User: A loop methionine that offers its backbone for hydrogen bonding marks this site on ORFG14, a gene transfer agent NlpC/P60 family peptidase from Sporomusa ovata.

The target is: MIGEKIVVEAREWVGTKWQHQASLKGVATDCVGLIRGVYTTVTGRPVESDTDYHRMPVPGREKRLQEELSNYAAMVEIANRQPGDVLLFSFSNGTSNHVGIYAGEDRFIHAWADVHKVVEMPLSPAWLRSLRNVFRIPEAD

The starting nanobody is: QVQLQESGGGLVQAGGSLRLSCAASGNTRSVKVMGWYRQAPGKEREFVAAISWAGSTVYADSVKGRFTISRDNAKNTVYLQMNSLKPEDTAVYYCASGNGSYWGQGTQVTVSS

This is the structural model for those sequences.
Amino acid sequence: MIGEKIVVEAREWVGTKWQHQASLKGVATDCVGLIRGVYTTVTGRPVESDTDYHRMPVPGREKRLQEELSNYAAMVEIANRQPGDVLLFSFSNGTSNHVGIYAGEDRFIHAWADVHKVVEMPLSPAWLRSLRNVFRIPEAD
Amino acid sequence: QVQLQESGGGLVQAGGSLRLSCAASGNTRSVKVMGWYRQAPGKEREFVAAISWAGSTVYADSVKGRFTISRDNAKNTVYLQMNSLKPEDTAVYYCASGNGSYWGQGTQVTVSS
């Protein structure tokens, strides 16, 4: 299923250096760039508007990132998250947003600026408390 | 600003079929993934199915093989064909943008045994 392919591809990005507005496997990426790169590789389809994607929301609010995700994925229940789903985290009362890819077994893959690279790590209680939405990518055919 | 309007709900016997429609108007270019959600009395709203602009689909496990989502991009309309309906499918069905920012008013589907 596409979710399994997404996880396999996302794991190939682990170790990619963190860089704002980058999306190049093995070279540099940010959290949104990881999602975009994995999507393009797995589906063979371009992300719908680079300019809209690379323009951070002008108040940088969760709602704008959530609206941009509507070009790729549909919201599902947090409890029904499955491998390959996109996780949306929100911090600082919604003024700071982050995304990652659920890998199953309470683990996720994300480009994390604090550690300067893409990592796979446990979806700890602290991360779970910040988890706002889960999105599933539709499968072709 | 996008407005969503569902139609096609009703009463049907178990084993029967219904087709729901969702007409979108307004700035529909800002919403490419559309979906159906449902809420039964006393339960949380749950995901049913979604479709991208390009026609890629995803379904909740509980409806796979019985429900089919489709769209007509020229009419800005999304459809849910529901076959082999069960009493457990009884709910208010909502059309929504994939990100959950826009919702219709809902249409009641009741499946009698």

How do they meet?

Model: Structures and binding outcomes here are all computer predictions, not measurements. Numbering each chain sequentially, the backbone of that methionine, target M75, hydrogen-bonds to the binder's Y37 and G98. Binder V33 and T57 pair backbone to backbone with target S70 and E139, respectively. Each step is compared with the reference, the best design so far.

User: What does T57L's position do when changed with its neighbour, as T57->L + V58->T?

Model: The predicted effect is strongly negative. In the reference's CDR2, T57 bonds to the backbone of target E139, and V58 rests against target R136 and P138. The variant has no reliable placement, and neither mutation can be blamed separately.

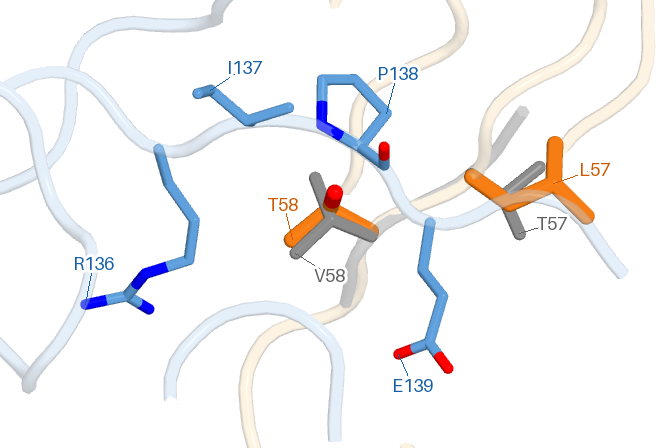
T57->L + V58->T overlaid on the reference pose near target R136, P138 and E139, with old side chains gray, new ones orange and target residues blue. The close-ups each come from a single predicted structure, whose polar contacts are dashed; the text counts only contacts that most of the models share.

User: And G98->Y, in CDR3?

Model: It is predicted to be highly deleterious. The glycine pairs with the backbone of target M75, whereas tyrosine yields no convincing complex. Such a close approach probably leaves no room for a ring.

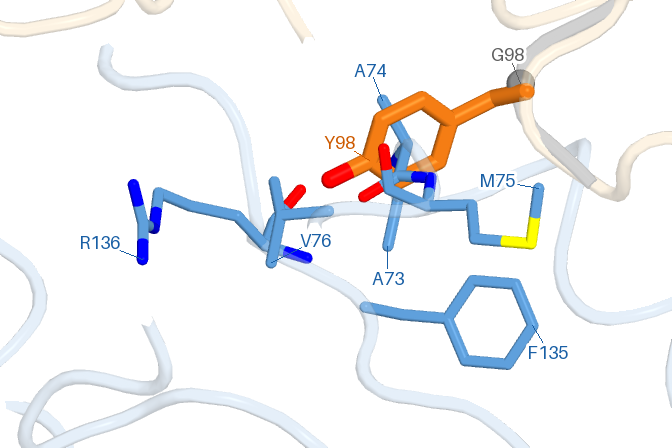
G98->Y overlaid near target A74, M75 and F135.

User: How does N99->K fare?

Model: A large negative effect is predicted. This CDR3 asparagine hydrogen-bonds to the backbone of target Q66 and leans on target S70. Docking becomes uncertain with lysine, perhaps because a long, charged chain cannot replace a short amide.

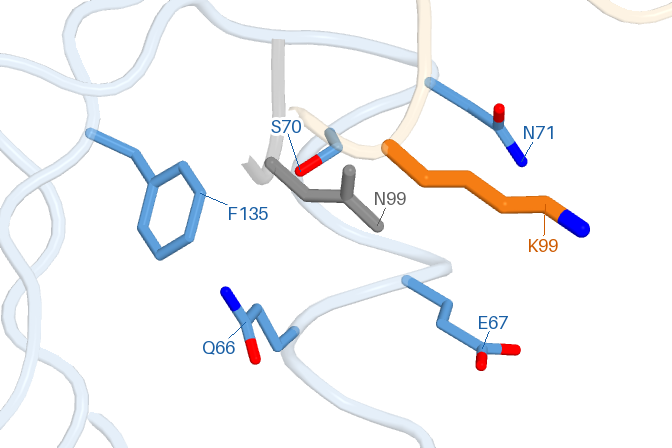
N99->K near target Q66, S70 and N71.

User: What about K32->H + T57->I?

Model: The pair is predicted to be strongly deleterious. K32 in CDR1 lies against target N71, and T57 holds the backbone of target E139. The variant finds no dependable pose. Losing lysine's reach and charge could matter, as could losing threonine's hydroxyl.

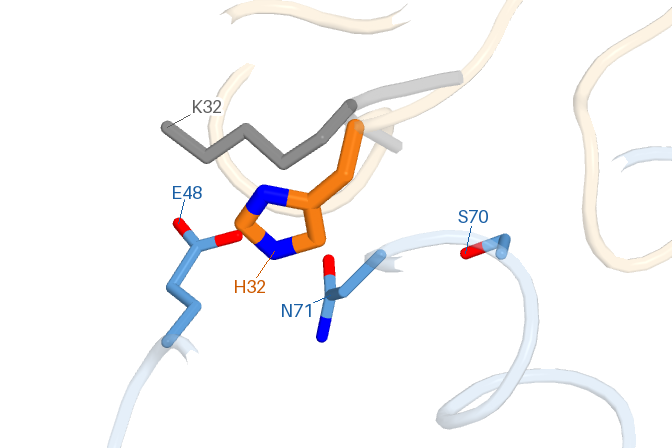
K32->H overlaid near target E48, S70 and N71.

User: What happens with G98->W?

Model: The prediction is sharply negative. With no credible pose, the backbone bond to target M75 can no longer be assigned. Tryptophan, like tyrosine, presumably crowds the space that glycine leaves open.

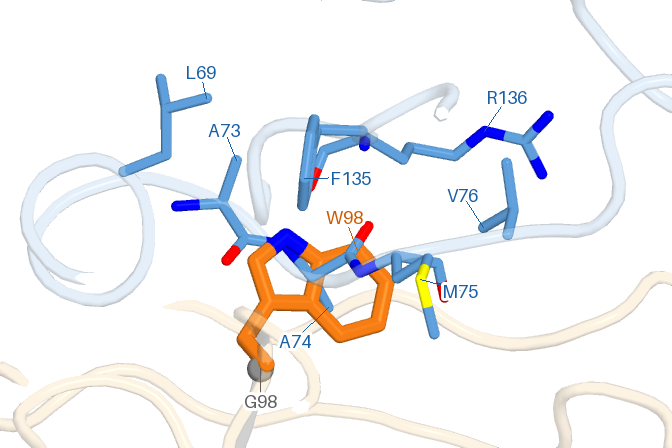
G98->W overlaid near target L69, M75 and F135.

User: And S56->G + V58->P?

Model: Together they are predicted to be very deleterious. S56 in CDR2 hydrogen-bonds to target R45 and, like V58, touches target P138. The variant cannot be placed reliably. Glycine loosens a backbone while proline constrains it and removes an amide hydrogen, so either might reshape this segment.

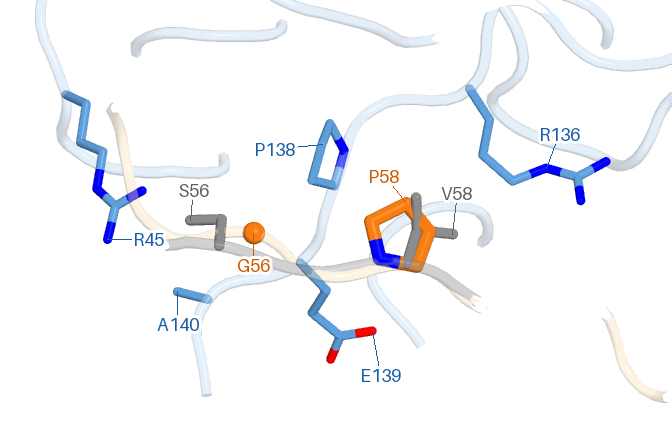
S56->G + V58->P overlaid near target R45, R136 and P138.

User: What does N99->Y do?

Model: Its predicted effect is strongly negative. No trustworthy arrangement replaces asparagine's contacts with target Q66 and S70. Taken with the lysine result, this suggests that the position needs a compact polar group.

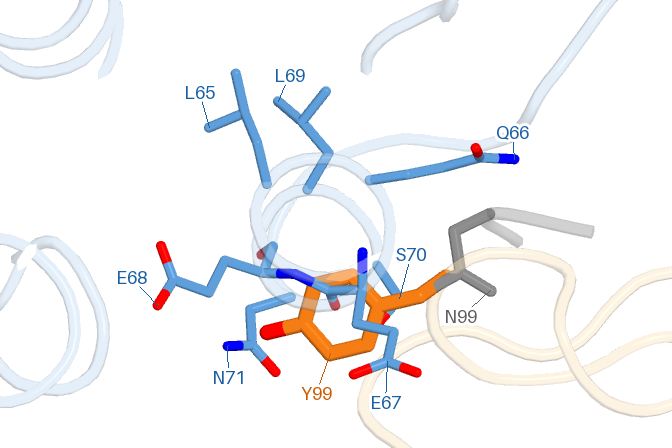
N99->Y overlaid near target Q66, S70 and N71.

User: How about V58->W?

Model: That is predicted to be severely deleterious. Valine fits against target R136 and P138, but tryptophan leaves the pose unresolved. The indole is probably too large for that surface.

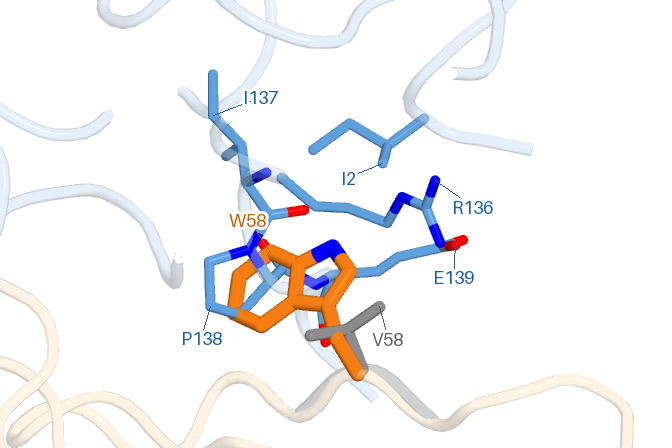
V58->W overlaid near target R136, I137 and P138.

User: And S56->G alone?

Model: It is predicted to be beneficial, and the variant becomes the reference. Serine's hydrogen bond to target R45 disappears, and glycine only grazes target P138, E139 and D141. Those contacts do not explain the gain, though extra backbone freedom might. The earlier loss with S56->G + V58->P now points toward proline.

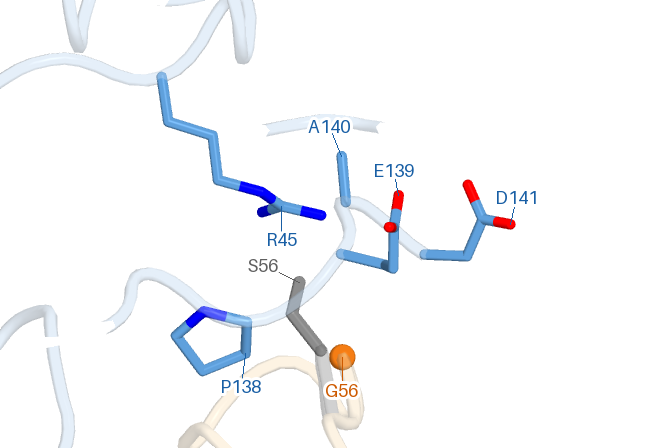
S56->G near target R45, P138, E139 and D141.

User: On that background, what about V33->Q + A54->D?

Model: The predicted effect is large and negative. V33 in CDR1 nestles against target S70, Y72, A73 and A74, while A54 in CDR2 meets target R45. Aspartate could in principle pair with arginine, yet no convincing complex emerges. Burying either new polar group may be costly.

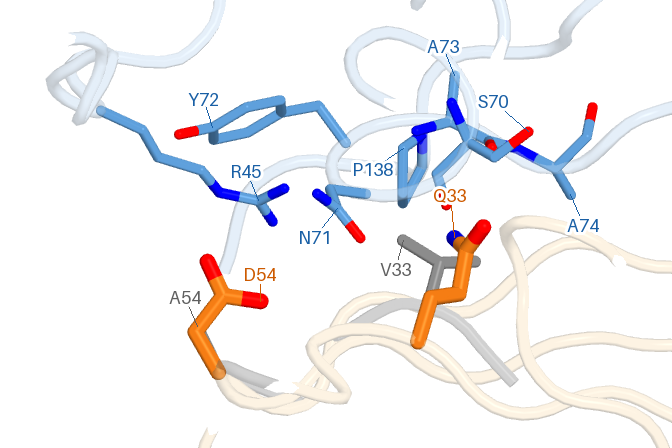
V33->Q + A54->D near target R45, S70, Y72 and A74.

User: What comes of A50->H + G100->I?

Model: This step is predicted to be highly deleterious. A50 in CDR2 only brushes target A74, as G100 in CDR3 does target M75. Enlarging both leaves no reliable pose, so light contact need not mean spare room.

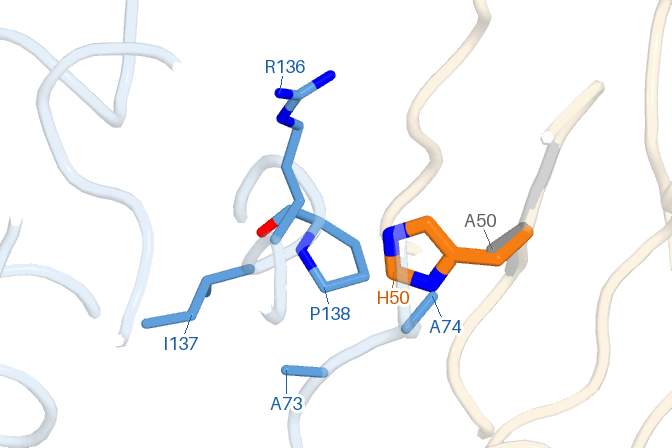
A50->H overlaid near target A74, R136 and P138.

User: And G56->D + V58->Y?

Model: A strongly negative effect is predicted. G56 skirts target E139 and D141, and V58 sits on target R136 and P138, but the variant's placement is uncertain. Aspartate may repel those acidic residues, and tyrosine may be too bulky. This step cannot separate the two.

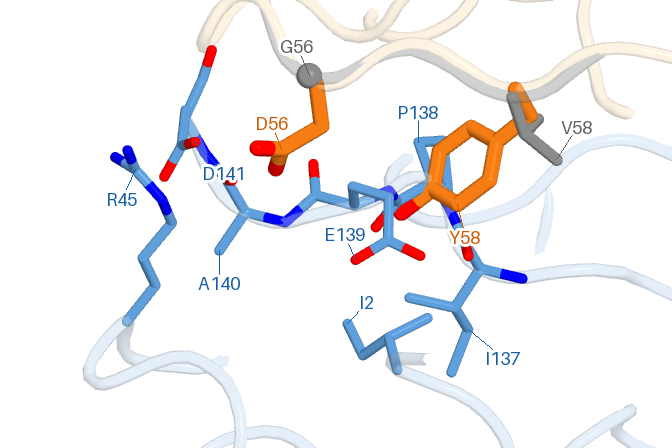
G56->D + V58->Y overlaid near target P138, E139 and D141.

User: How does G100->F compare?

Model: It is predicted to be deleterious. Where glycine hardly reaches target M75, phenylalanine presses on target S70, A74 and M75. The added contact does not account for the loss, although accommodating the ring might strain CDR3.

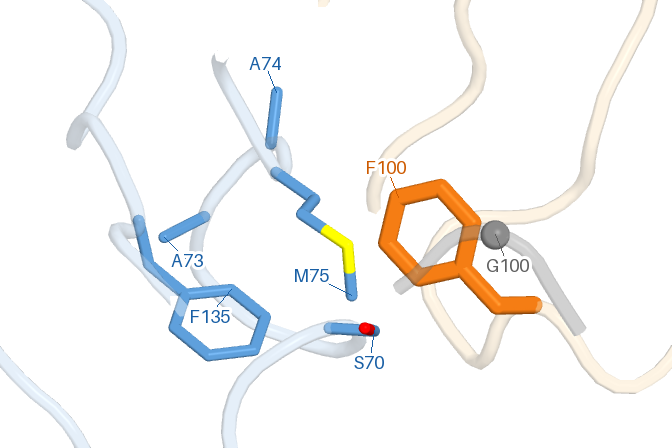
G100->F near target S70, A74 and M75.

User: What about V33->F?

Model: The predicted effect is negative. The ring keeps valine's contacts with target Y72, A73 and A74, and trades target S70 for N71 and P138. Binder F47 and V58 now touch target A74, but binder G98 loses its backbone bond to target M75. The larger residue seems to shift the nanobody at that bond's expense.

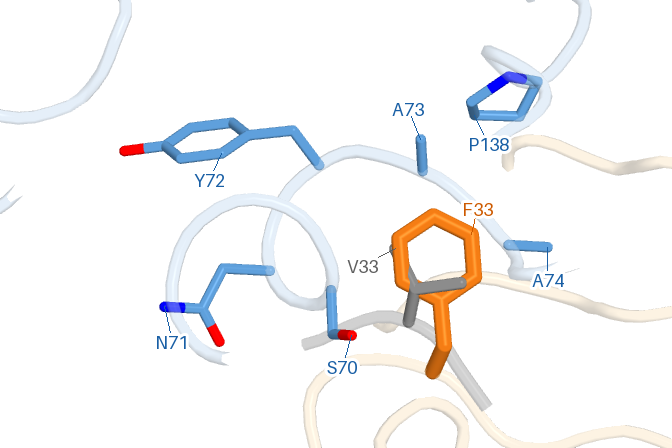
V33->F near target N71, Y72, A74 and P138.

User: And G55->N + V58->A?

Model: This pair is predicted to be beneficial and joins S56->G in the reference. In CDR2, G55 skims target D141, whereas asparagine has no lasting target contact. Alanine keeps valine's contact with target R136 but gives up P138. Binder V33 now reaches that proline and pairs with the backbone of target N71, while binder K32 gains target Y72. A smaller residue 58 may let CDR1 settle closer, but neither mutation is tested alone.

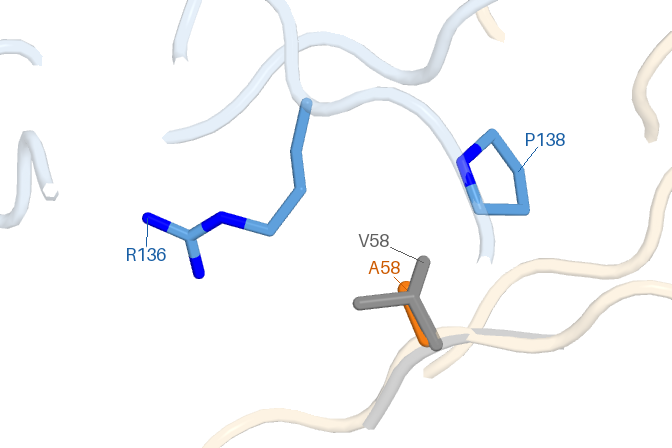
V58->A near target R136 and P138.

User: What does G98->E do?

Model: It is predicted to be strongly deleterious. Glycine's backbone pairing with target M75 gives way to an undetermined pose. A flexible acid fares like the aromatic rings, suggesting that the problem is space.

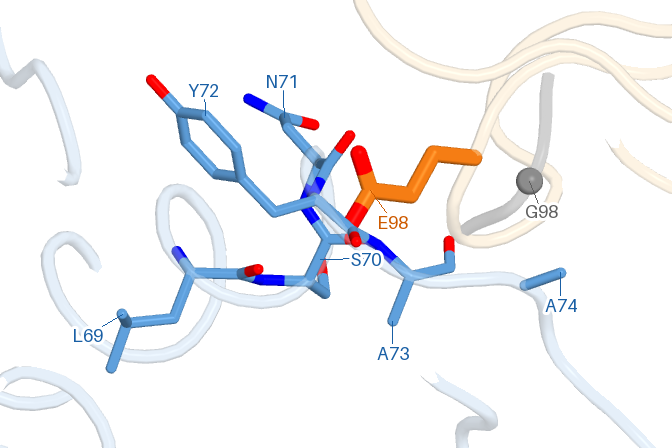
G98->E overlaid near target S70, A73 and A74.

User: How about A54->S + A58->T?

Model: The prediction is negative. Serine turns packing against target R45 into a hydrogen bond, and threonine touches target P138 instead of R136. Binder N99 gains a bond to the backbone of target Q66, but the recently acquired K32 and V33 contacts vanish. This fits a branched residue 58 holding CDR1 away, though serine may contribute.

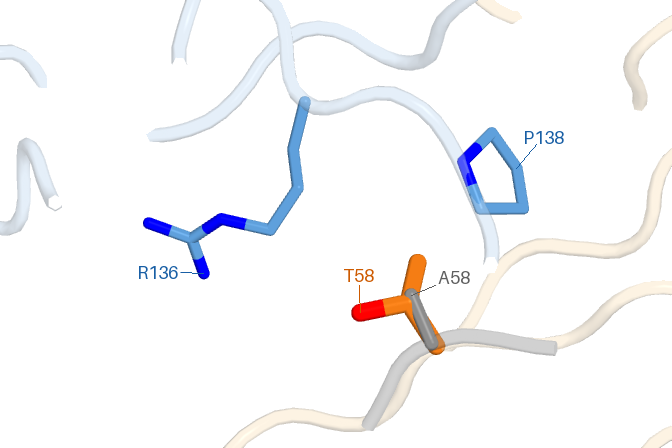
A58->T near target R136 and P138.

User: And S30->P?

Model: It is predicted to be neutral, so the reference stays. Serine and proline alike make only glancing contact with target N71, suggesting that this CDR1 position is peripheral. Binder A54 loses its contact with target R45 without evident net cost.

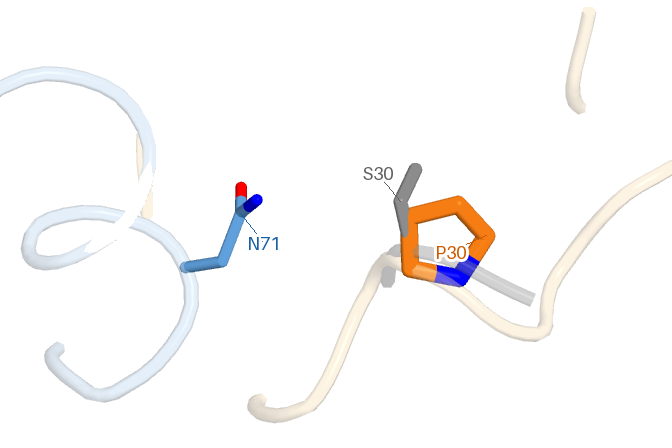
S30->P near target N71.

User: Which design is best overall, and what does this target want?

Model: The best carries G55->N + S56->G + V58->A. Its predicted binding is far better than the starting design's, with moderate confidence in the modelled interface.

Its sequence is: QVQLQESGGGLVQAGGSLRLSCAASGNTRSVKVMGWYRQAPGKEREFVAAISWANGTAYADSVKGRFTISRDNAKNTVYLQMNSLKPEDTAVYYCASGNGSYWGQGTQVTVSS

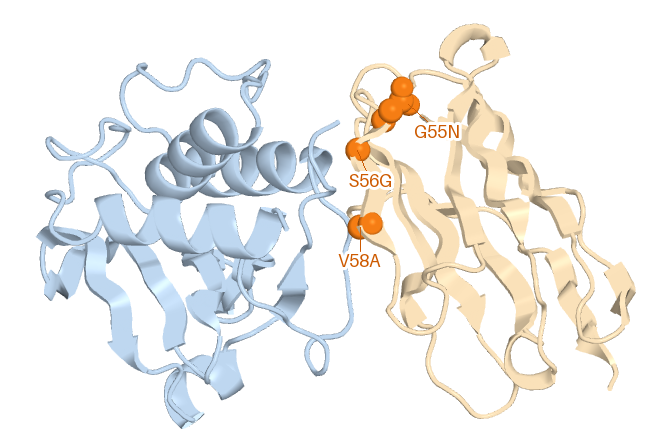
The whole final complex, with the target pale blue, the binder pale orange and side chains that differ from the start as orange spheres.

The predictions favor a close fit built on backbone hydrogen bonds, from binder V33, T57 and G98 to target N71, E139 and M75, respectively. Binder K32 forms a salt bridge with target E48, and binder N99 hydrogen-bonds to target S70 and N71. Framework Y37 and F47 hold target M75 through E77, binder S52 meets target P138, and binder W53 joins A54 against target R45, though Y37, F47, S52 and W53 are never varied.

In the binder, the favored choices are glycine at 56, 98 and 100, a compact hydrophobic residue at 33, a short amide at 99, and probably alanine at 58, seen only alongside N55. The predictions argue against aromatic rings at 33, 58, 98, 99 and 100, long charged side chains at 98 and 99, and extra packing that costs a backbone hydrogen bond.